The starting design is a 65-residue minibinder that lays two helices and their connecting loop against a largely hydrophobic stretch of strands on its target, L-ectoine synthase from Enterobacterales.

Target: MEFIKNRFCHWNGEHLVVDTMARSHKMVNSMGTGEGLVSFDGFGADLIRFSKDEGMQNHTHLGHHILFVLSGTGYVIYAGEKHKIEPGVCYFVNGQIDHAIKATSDLVMLVVGNNHCAVDSQDRTTLVPYREGTPEELKV

Starting binder: SLLEEFEEYMPLFSDALFDFLAVSPPFGEENIDTDDPDFRRAHKRVKDLFDKIVELYDAMMKAAQ

Predicted complex (target, then binder):
């Protein structure tokens, strides 16, 4: 049996590096960038990247996502509740529930979902207000 | 429980996802051979597991109402 792999990042001794950064697109409604890995029959996967203190504003979308933290740290706000994320964390997002991401370091995530929209699509996110009581330091 | 079942499916989904990415074209390529049998099998497996996770999530939310 042959070992076959696709590589889209590598460990440089300190953090993960995305091997195809030149194909990154700025995401709509974020200072982050993303690159599409695959999309077929509405199901797709992207790499997304945020610099420290950047992220995704509170939003909803039609599709649901599963996200894997590959590198870095941050917080997810989901239904107004804060959750710490770090490498090795994997979590589910119902796209109809308001959610946000705040990076506390350079952050790289793999995002997979149905009703897949390209990372630079205007239809990818619908911004909504943060819930009352959200700490200002977690807002993007 | 629904939560235990949800948590049991997540590792299966993770394995299927990386198998699917491994049979996808090299990073950044746009011309995927979607008729390739290995691609079709990996796609179906990961999508079926994803759909099951969504179903379990929806059931948990309904039960919590």
């Amino acid at each position: 049996m042959e070992f076959i792999k696709n590589r889209f990042c590598h460990w440089n001794g300190e953090h993960l590096v995305v091997d195809t950064m030149a194909r990154s697109h700025k995401m709509v409604n974020s200072m982050g960038t993303g690159e599409g890995l695959v999309s077929f029959d509405g199901f797709g996967a992207d790499l997304i990247r945020f610099s420290k203190d950047e992220g995704m504003q509170n939003h909803t979308h039609l599709g649901h996502h599963i996200l894997f933290v590959l590198s870095g740290t941050g917080y997810v706000i989901y239904a107004g509740e804060k959750h710490k994320i770090e490498p090795g964390v994997c979590y589910f997002v119902n796209g109809q529930i308001d959610h946000a991401i705040k990076a506390t370091s350079d952050l790289v995530m793999l995002v997979v979902g149905n009703n897949h929209c390209a990372v630079d699509s205007q239809d990818r996110t619908t911004l909504v207000p943060y819930r009352e009581g959200t700490p200002e330091e977690l807002k993007v | 429980s629904l939560l235990e079942e949800f948590e049991e499916y997540m590792p299966l989904f993770s394995d299927a996802l990386f198998d699917f990415l491994a049979v996808s074209p090299p990073f950044g390529e746009e011309n995927i051979d979607t008729d390739d049998p290995d691609f079709r099998r990996a796609h179906k497996r990961v999508k079926d597991l994803f759909d099951k996770i969504v179903e379990l999530y929806d059931a948990m939310m309904k039960a919590a109402q």

The first helix covers target Ile66, Phe68, Leu110 and Val112, the loop passes target Val38, and the second helix runs from target Phe40 to Phe92. Every structure here, like every gain, loss or neutral result, is a computed estimate rather than a measurement. Each candidate makes swaps in the parent, the best binder so far, and passes them on only if it improves on that parent.

## Positions 13 and 21

Q: What happens with Phe13 to Asp and Leu21 to Phe?

A: Predicted affinity falls sharply. In the parent, Phe13 rests on target Ile66, Phe68 and Val112, and Leu21 on target Phe8 and Leu110. The candidate cannot be placed reliably, so a buried charge at 13 and crowding at 21 are only plausible explanations.

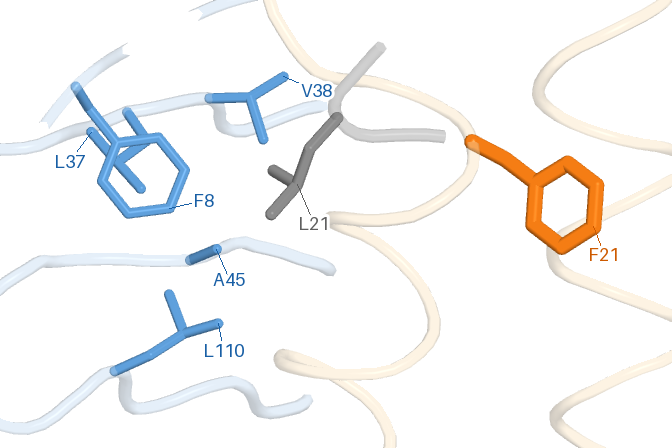
Leu21 to Phe, overlaid on the parent's pose near target Phe8 and Leu110, with the old side chain gray, the new orange and target residues blue. In every panel, a dashed line is a polar contact in that particular model; the text counts only contacts that most of the models share.

## Positions 23 and 46

Q: How do Val23 to Ser and Val46 to Ala fare?

A: Predicted affinity holds about level, so the parent stays. Position 23 makes no lasting contact either way. Ala46 still reaches target Phe43, now joined by binder Lys47, which may offset the lost bulk.

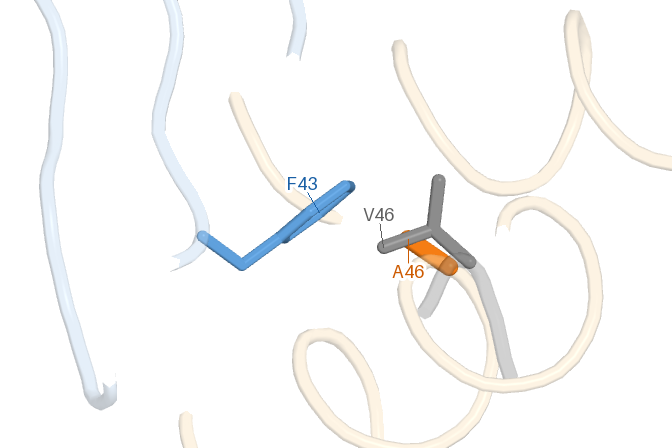
Val46 to Ala beside target Phe43.

## Positions 22 and 26

Q: What about Ala22 to Ser with Pro26 to Asp?

A: The pair is expected to neither help nor hurt. Ser22 gains a backbone hydrogen bond to target Asn6, while position 26 stops grazing that residue. Binder Ile32 and Lys47 also gain contacts, without evident benefit.

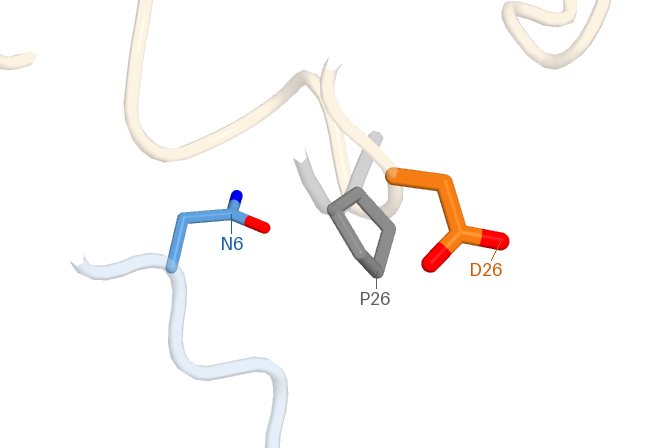
Pro26 to Asp beside target Asn6.

## Positions 21 and 57

Q: What follows from Leu21 to Tyr and Tyr57 to Leu?

A: They are predicted to destabilize the complex severely, leaving its arrangement uncertain. Tyr57 hydrogen-bonds to target Tyr78 and lies against target Phe92, Asn94 and Ile97. Leucine's side chain cannot make that bond, and tyrosine may be too large for Leu21's spot.

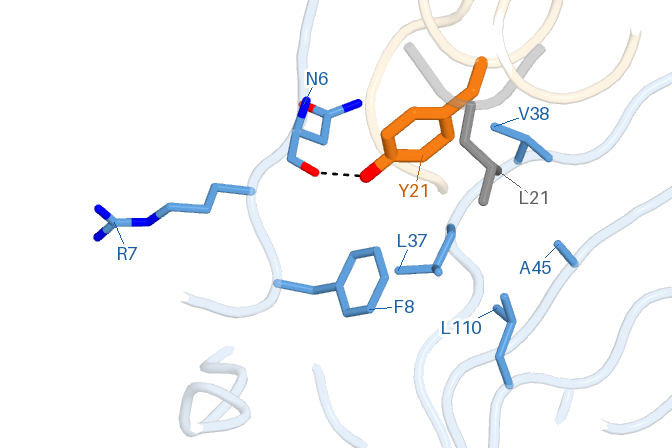
Leu21 to Tyr among target Phe8, Leu37, Val38 and Leu110.

## Positions 22 and 50

Q: What do Ala22 to Leu and Phe50 to Leu do?

A: They are expected to reduce affinity greatly, and no dependable structure emerges. Ala22 has no regular partner, whereas Phe50 nestles among target Phe43, His64, His65, Ile66, Gly113 and Asn114. Leucine may underfill that pocket, though neither swap is tested alone.

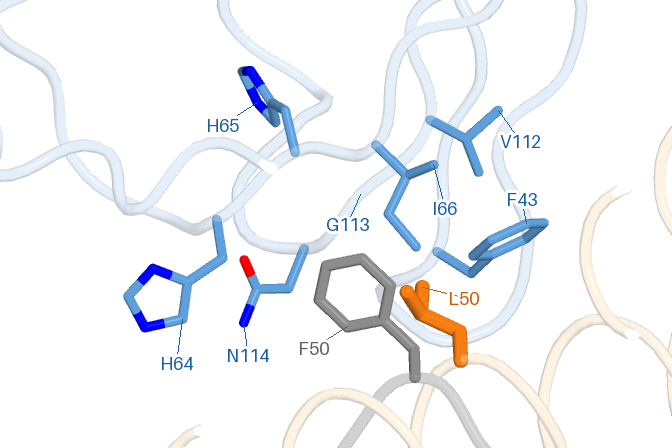
Phe50 to Leu amid target Phe43, His64, Ile66 and Asn114.

## Position 17

Q: How does Leu17 to Phe fare alone?

A: It is expected to enhance affinity, and this candidate becomes the parent. Leucine touches target Phe68 and Val112; phenylalanine keeps both and adds target Ala45 and Leu110. The larger ring probably fills spare hydrophobic space. Nearby, binder Phe18 picks up target Phe68, while binder Leu21 lets go of target Leu110.

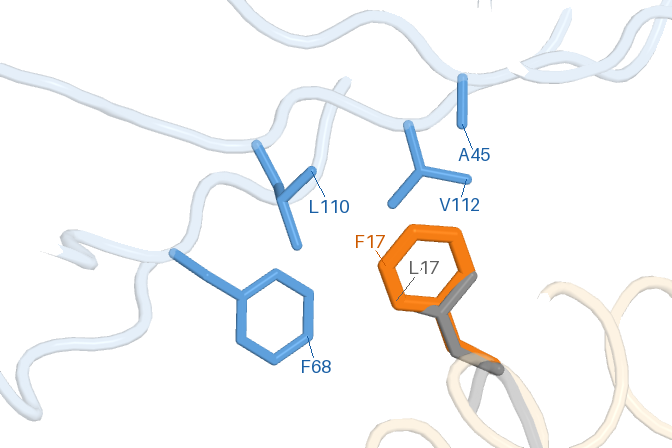
Leu17 to Phe with target Ala45, Phe68, Leu110 and Val112.

## Position 18

Q: And Phe18 to Asp, next door?

A: This swap is expected to hurt badly. Phe18 covers target Phe68 and Leu110, and with aspartate the binder's position becomes unclear. A short, charged side chain likely sheds water at a cost that these nonpolar partners cannot repay.

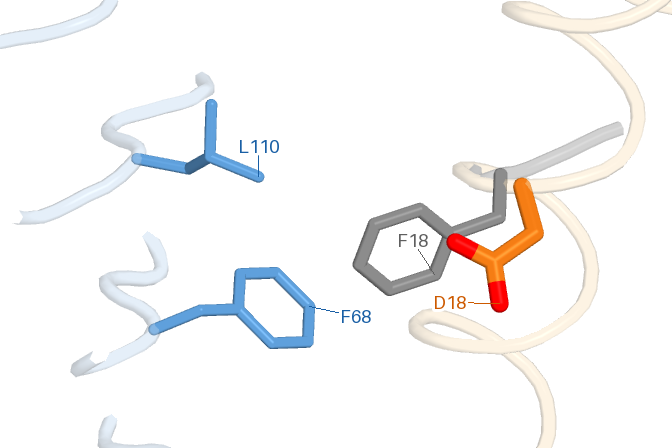
Phe18 to Asp, overlaid on the parent's pose beside target Phe68 and Leu110.

## Positions 20 and 50

Q: What comes of Phe20 to Tyr with Phe50 to Gln?

A: Predicted affinity falls steeply, and the modelled placement is untrustworthy. Tyrosine adds a hydroxyl where Phe20 meets target Val38 and Phe43, while glutamine replaces Phe50's well-enclosed ring with an amide. Either polar group could suit its surroundings poorly.

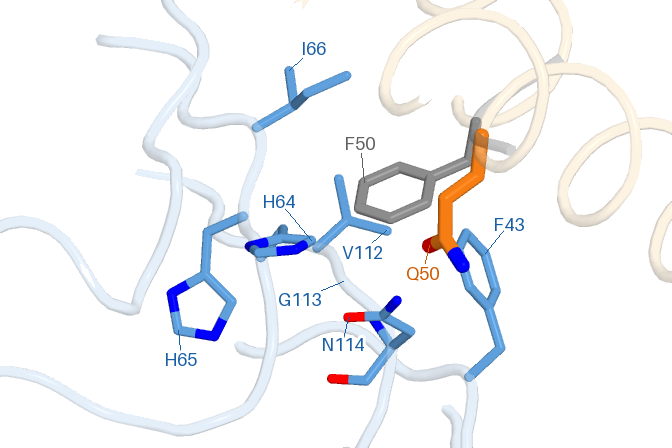
Phe50 to Gln, overlaid on the parent's pose near target Phe43, His64 and Ile66.

## Positions 22 and 27

Q: Where do Ala22 to Thr and Phe27 to Gln lead?

A: The complex's predicted stability is essentially unchanged. Position 22 remains unengaged. Position 27 trades contact with target Gly36, Leu37 and Val38 for a backbone hydrogen bond to target Arg23, suggesting that this loop ring is dispensable.

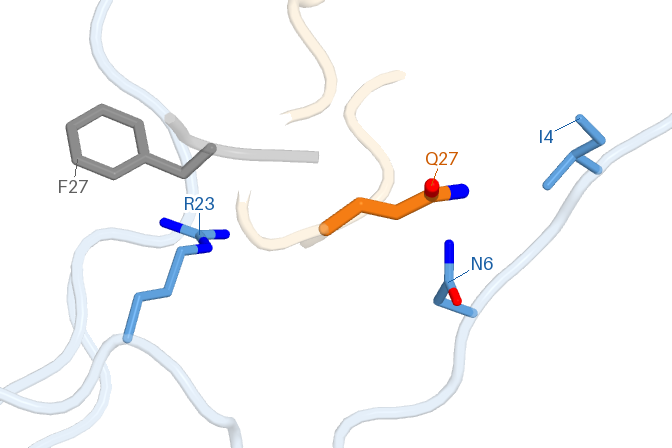
Phe27 to Gln near target Ile4, Asn6 and Arg23, with the parent overlaid on the new pose.

## Positions 17 and 21

Q: What is the effect of Phe17 to Met plus Leu21 to Phe?

A: A large drop in affinity is predicted, with no convincing fit. Flexible methionine may fill Phe17's space less well. Leu21, which touches target Leu37 in this parent, may also lack room for a ring.

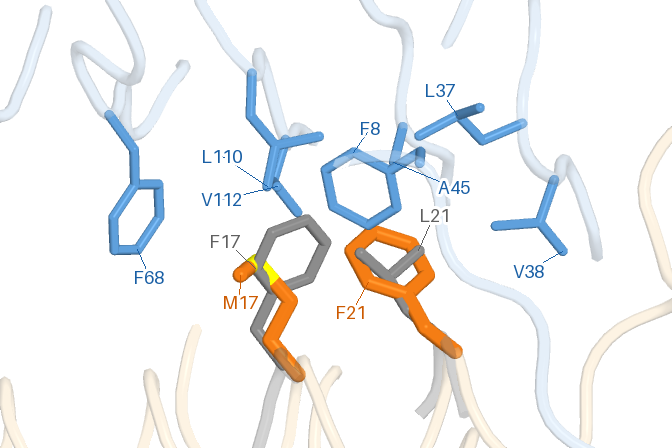
Phe17 to Met and Leu21 to Phe with target Leu37, Phe68, Leu110 and Val112.

## Positions 13 and 27

Q: How about Phe13 to Leu and Phe27 to Leu?

A: Together they are predicted to strongly destabilize the complex, and the new contacts cannot be trusted. The parent's Phe13 spans target Phe43, Ile66, Phe68 and Val112. Since position 27 tolerates glutamine, the lost ring at 13 is the likelier cause, though unproven.

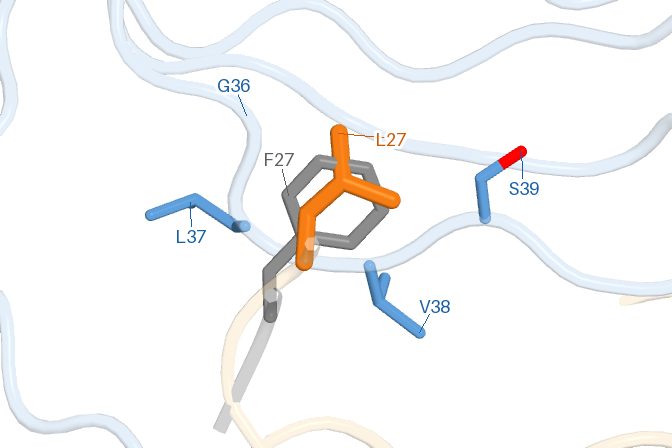
Phe27 to Leu alongside target Gly36, Leu37, Val38 and Ser39.

## Positions 20 and 34

Q: What results from Phe20 to Leu and Thr34 to Pro?

A: They are expected to reduce affinity. Leu20 only brushes target Val38 and misses target Phe43, which binder Phe13 also loses. Proline keeps threonine's contact with target Phe40, so thinner packing around position 20 seems the better explanation.

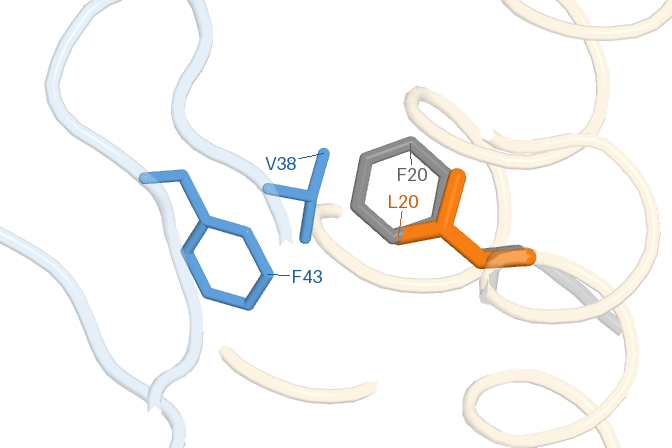
Phe20 to Leu beside target Val38 and Phe43.

## Positions 27 and 46

Q: What happens when Phe27 to Gly joins Val46 to Ala?

A: Predicted affinity rises, and both swaps enter the parent. Position 27 leaves target Gly36 through Val38 and skims target Asp19 through Ala22, while Ala46 retains target Phe43. Binder Glu29 and Ile32 settle onto target Val38, although Glu29 also nears the like-charged target Asp46. Glycine may let the loop rearrange, but its effect is not isolated.

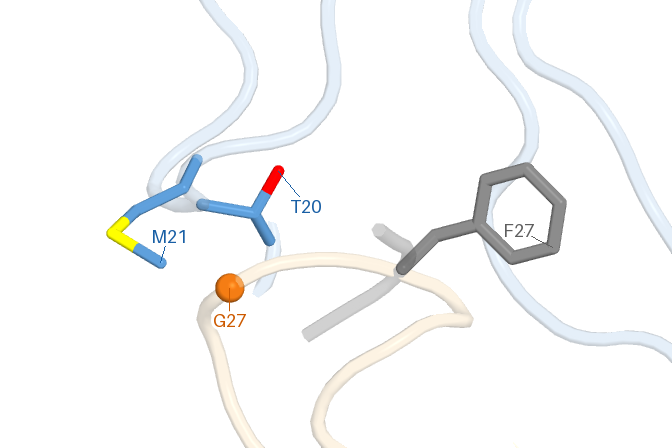
Phe27 to Gly near target Thr20 and Met21, with the previous parent overlaid on the new pose.

## Positions 30 and 39

Q: How do Glu30 to Arg and Phe39 to Arg compare with the parent?

A: They are expected to hurt considerably. Glu30 only grazes target Met21, but Phe39 sits against target Val38 and Phe40. Neither arginine holds a contact, and losing that hydrophobic cover probably matters most.

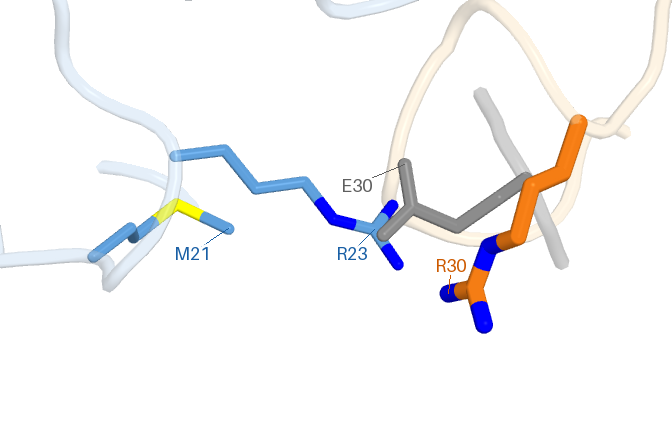
Glu30 to Arg near target Met21 and Arg23.

## Positions 29 and 53

Q: What do Glu29 to His and Ile53 to Tyr bring?

A: Predicted affinity falls a long way. His29 removes the like-charge pairing with target Asp46 and makes a backbone hydrogen bond with target Gly36. Tyr53 keeps isoleucine's partners, target Ile66 and Phe92, though binder Phe6 loses the latter. These contacts do not readily explain so large a decline.

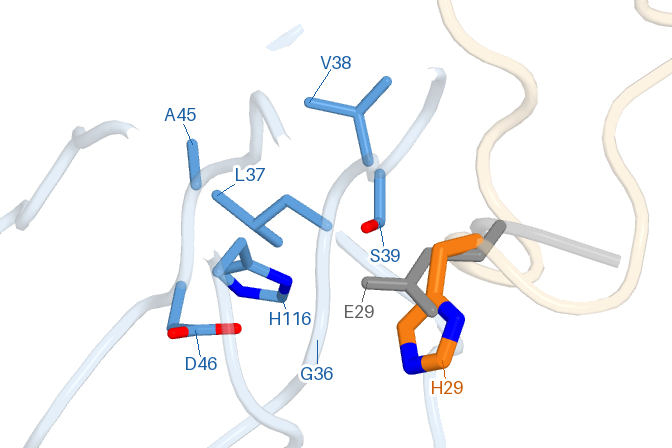
Glu29 to His with target Gly36, Val38, Ser39 and Asp46.

## Positions 24 and 26

Q: What about Ser24 to Leu with Pro26 to Gly?

A: The pair is predicted to stabilize the complex, and both swaps are kept. Leu24 meets target Val38 as serine does, presumably offering more nonpolar surface. Position 26 shifts its light touch from target Arg7, Asp19 and Thr20 to target Asn6, and binder Glu29 no longer sits close to target Asp46. Either swap could be responsible.

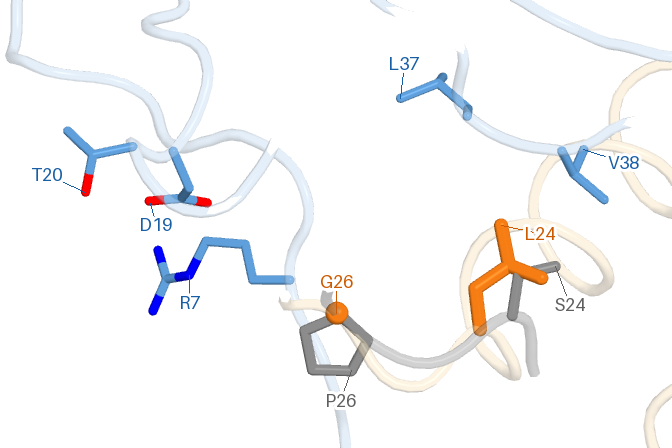
Ser24 to Leu and Pro26 to Gly near target Arg7, Asp19, Thr20 and Val38.

## The resulting design

This last candidate is the best overall, with predicted affinity far above the start. It carries Leu17 to Phe, Ser24 to Leu, Pro26 to Gly, Phe27 to Gly and Val46 to Ala.

Final binder: SLLEEFEEYMPLFSDAFFDFLAVLPGGGEENIDTDDPDFRRAHKRAKDLFDKIVELYDAMMKAAQ

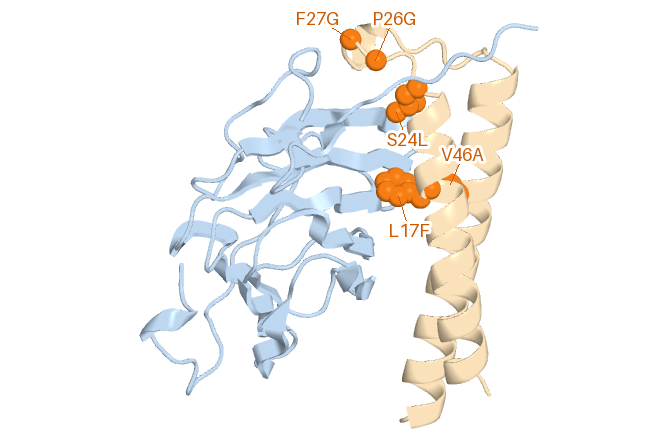
The final complex, with the target pale blue, the binder pale orange and side chains that differ from the start as orange spheres.

## What this target wants

The predictions favor aromatic side chains on the helices, facing the target's hydrophobic strands. Single swaps support binder Phe17 and Phe18, over target Phe68 and Leu110. Paired swaps suggest, less firmly, keeping phenylalanine at binder positions 13, 20, 39 and 50, aliphatic Leu21 and Ile53, and Tyr57 with its hydrogen bond to target Tyr78. Alanine appears sufficient at 46.

In the binder's loop, they favor leucine at 24 with glycines at 26 and 27, an arrangement in which Leu24, Glu29 and Ile32 gather around target Val38. They argue against putting charged or polar groups on the hydrophobic face, shrinking its central rings, or introducing rings at 21 and 53.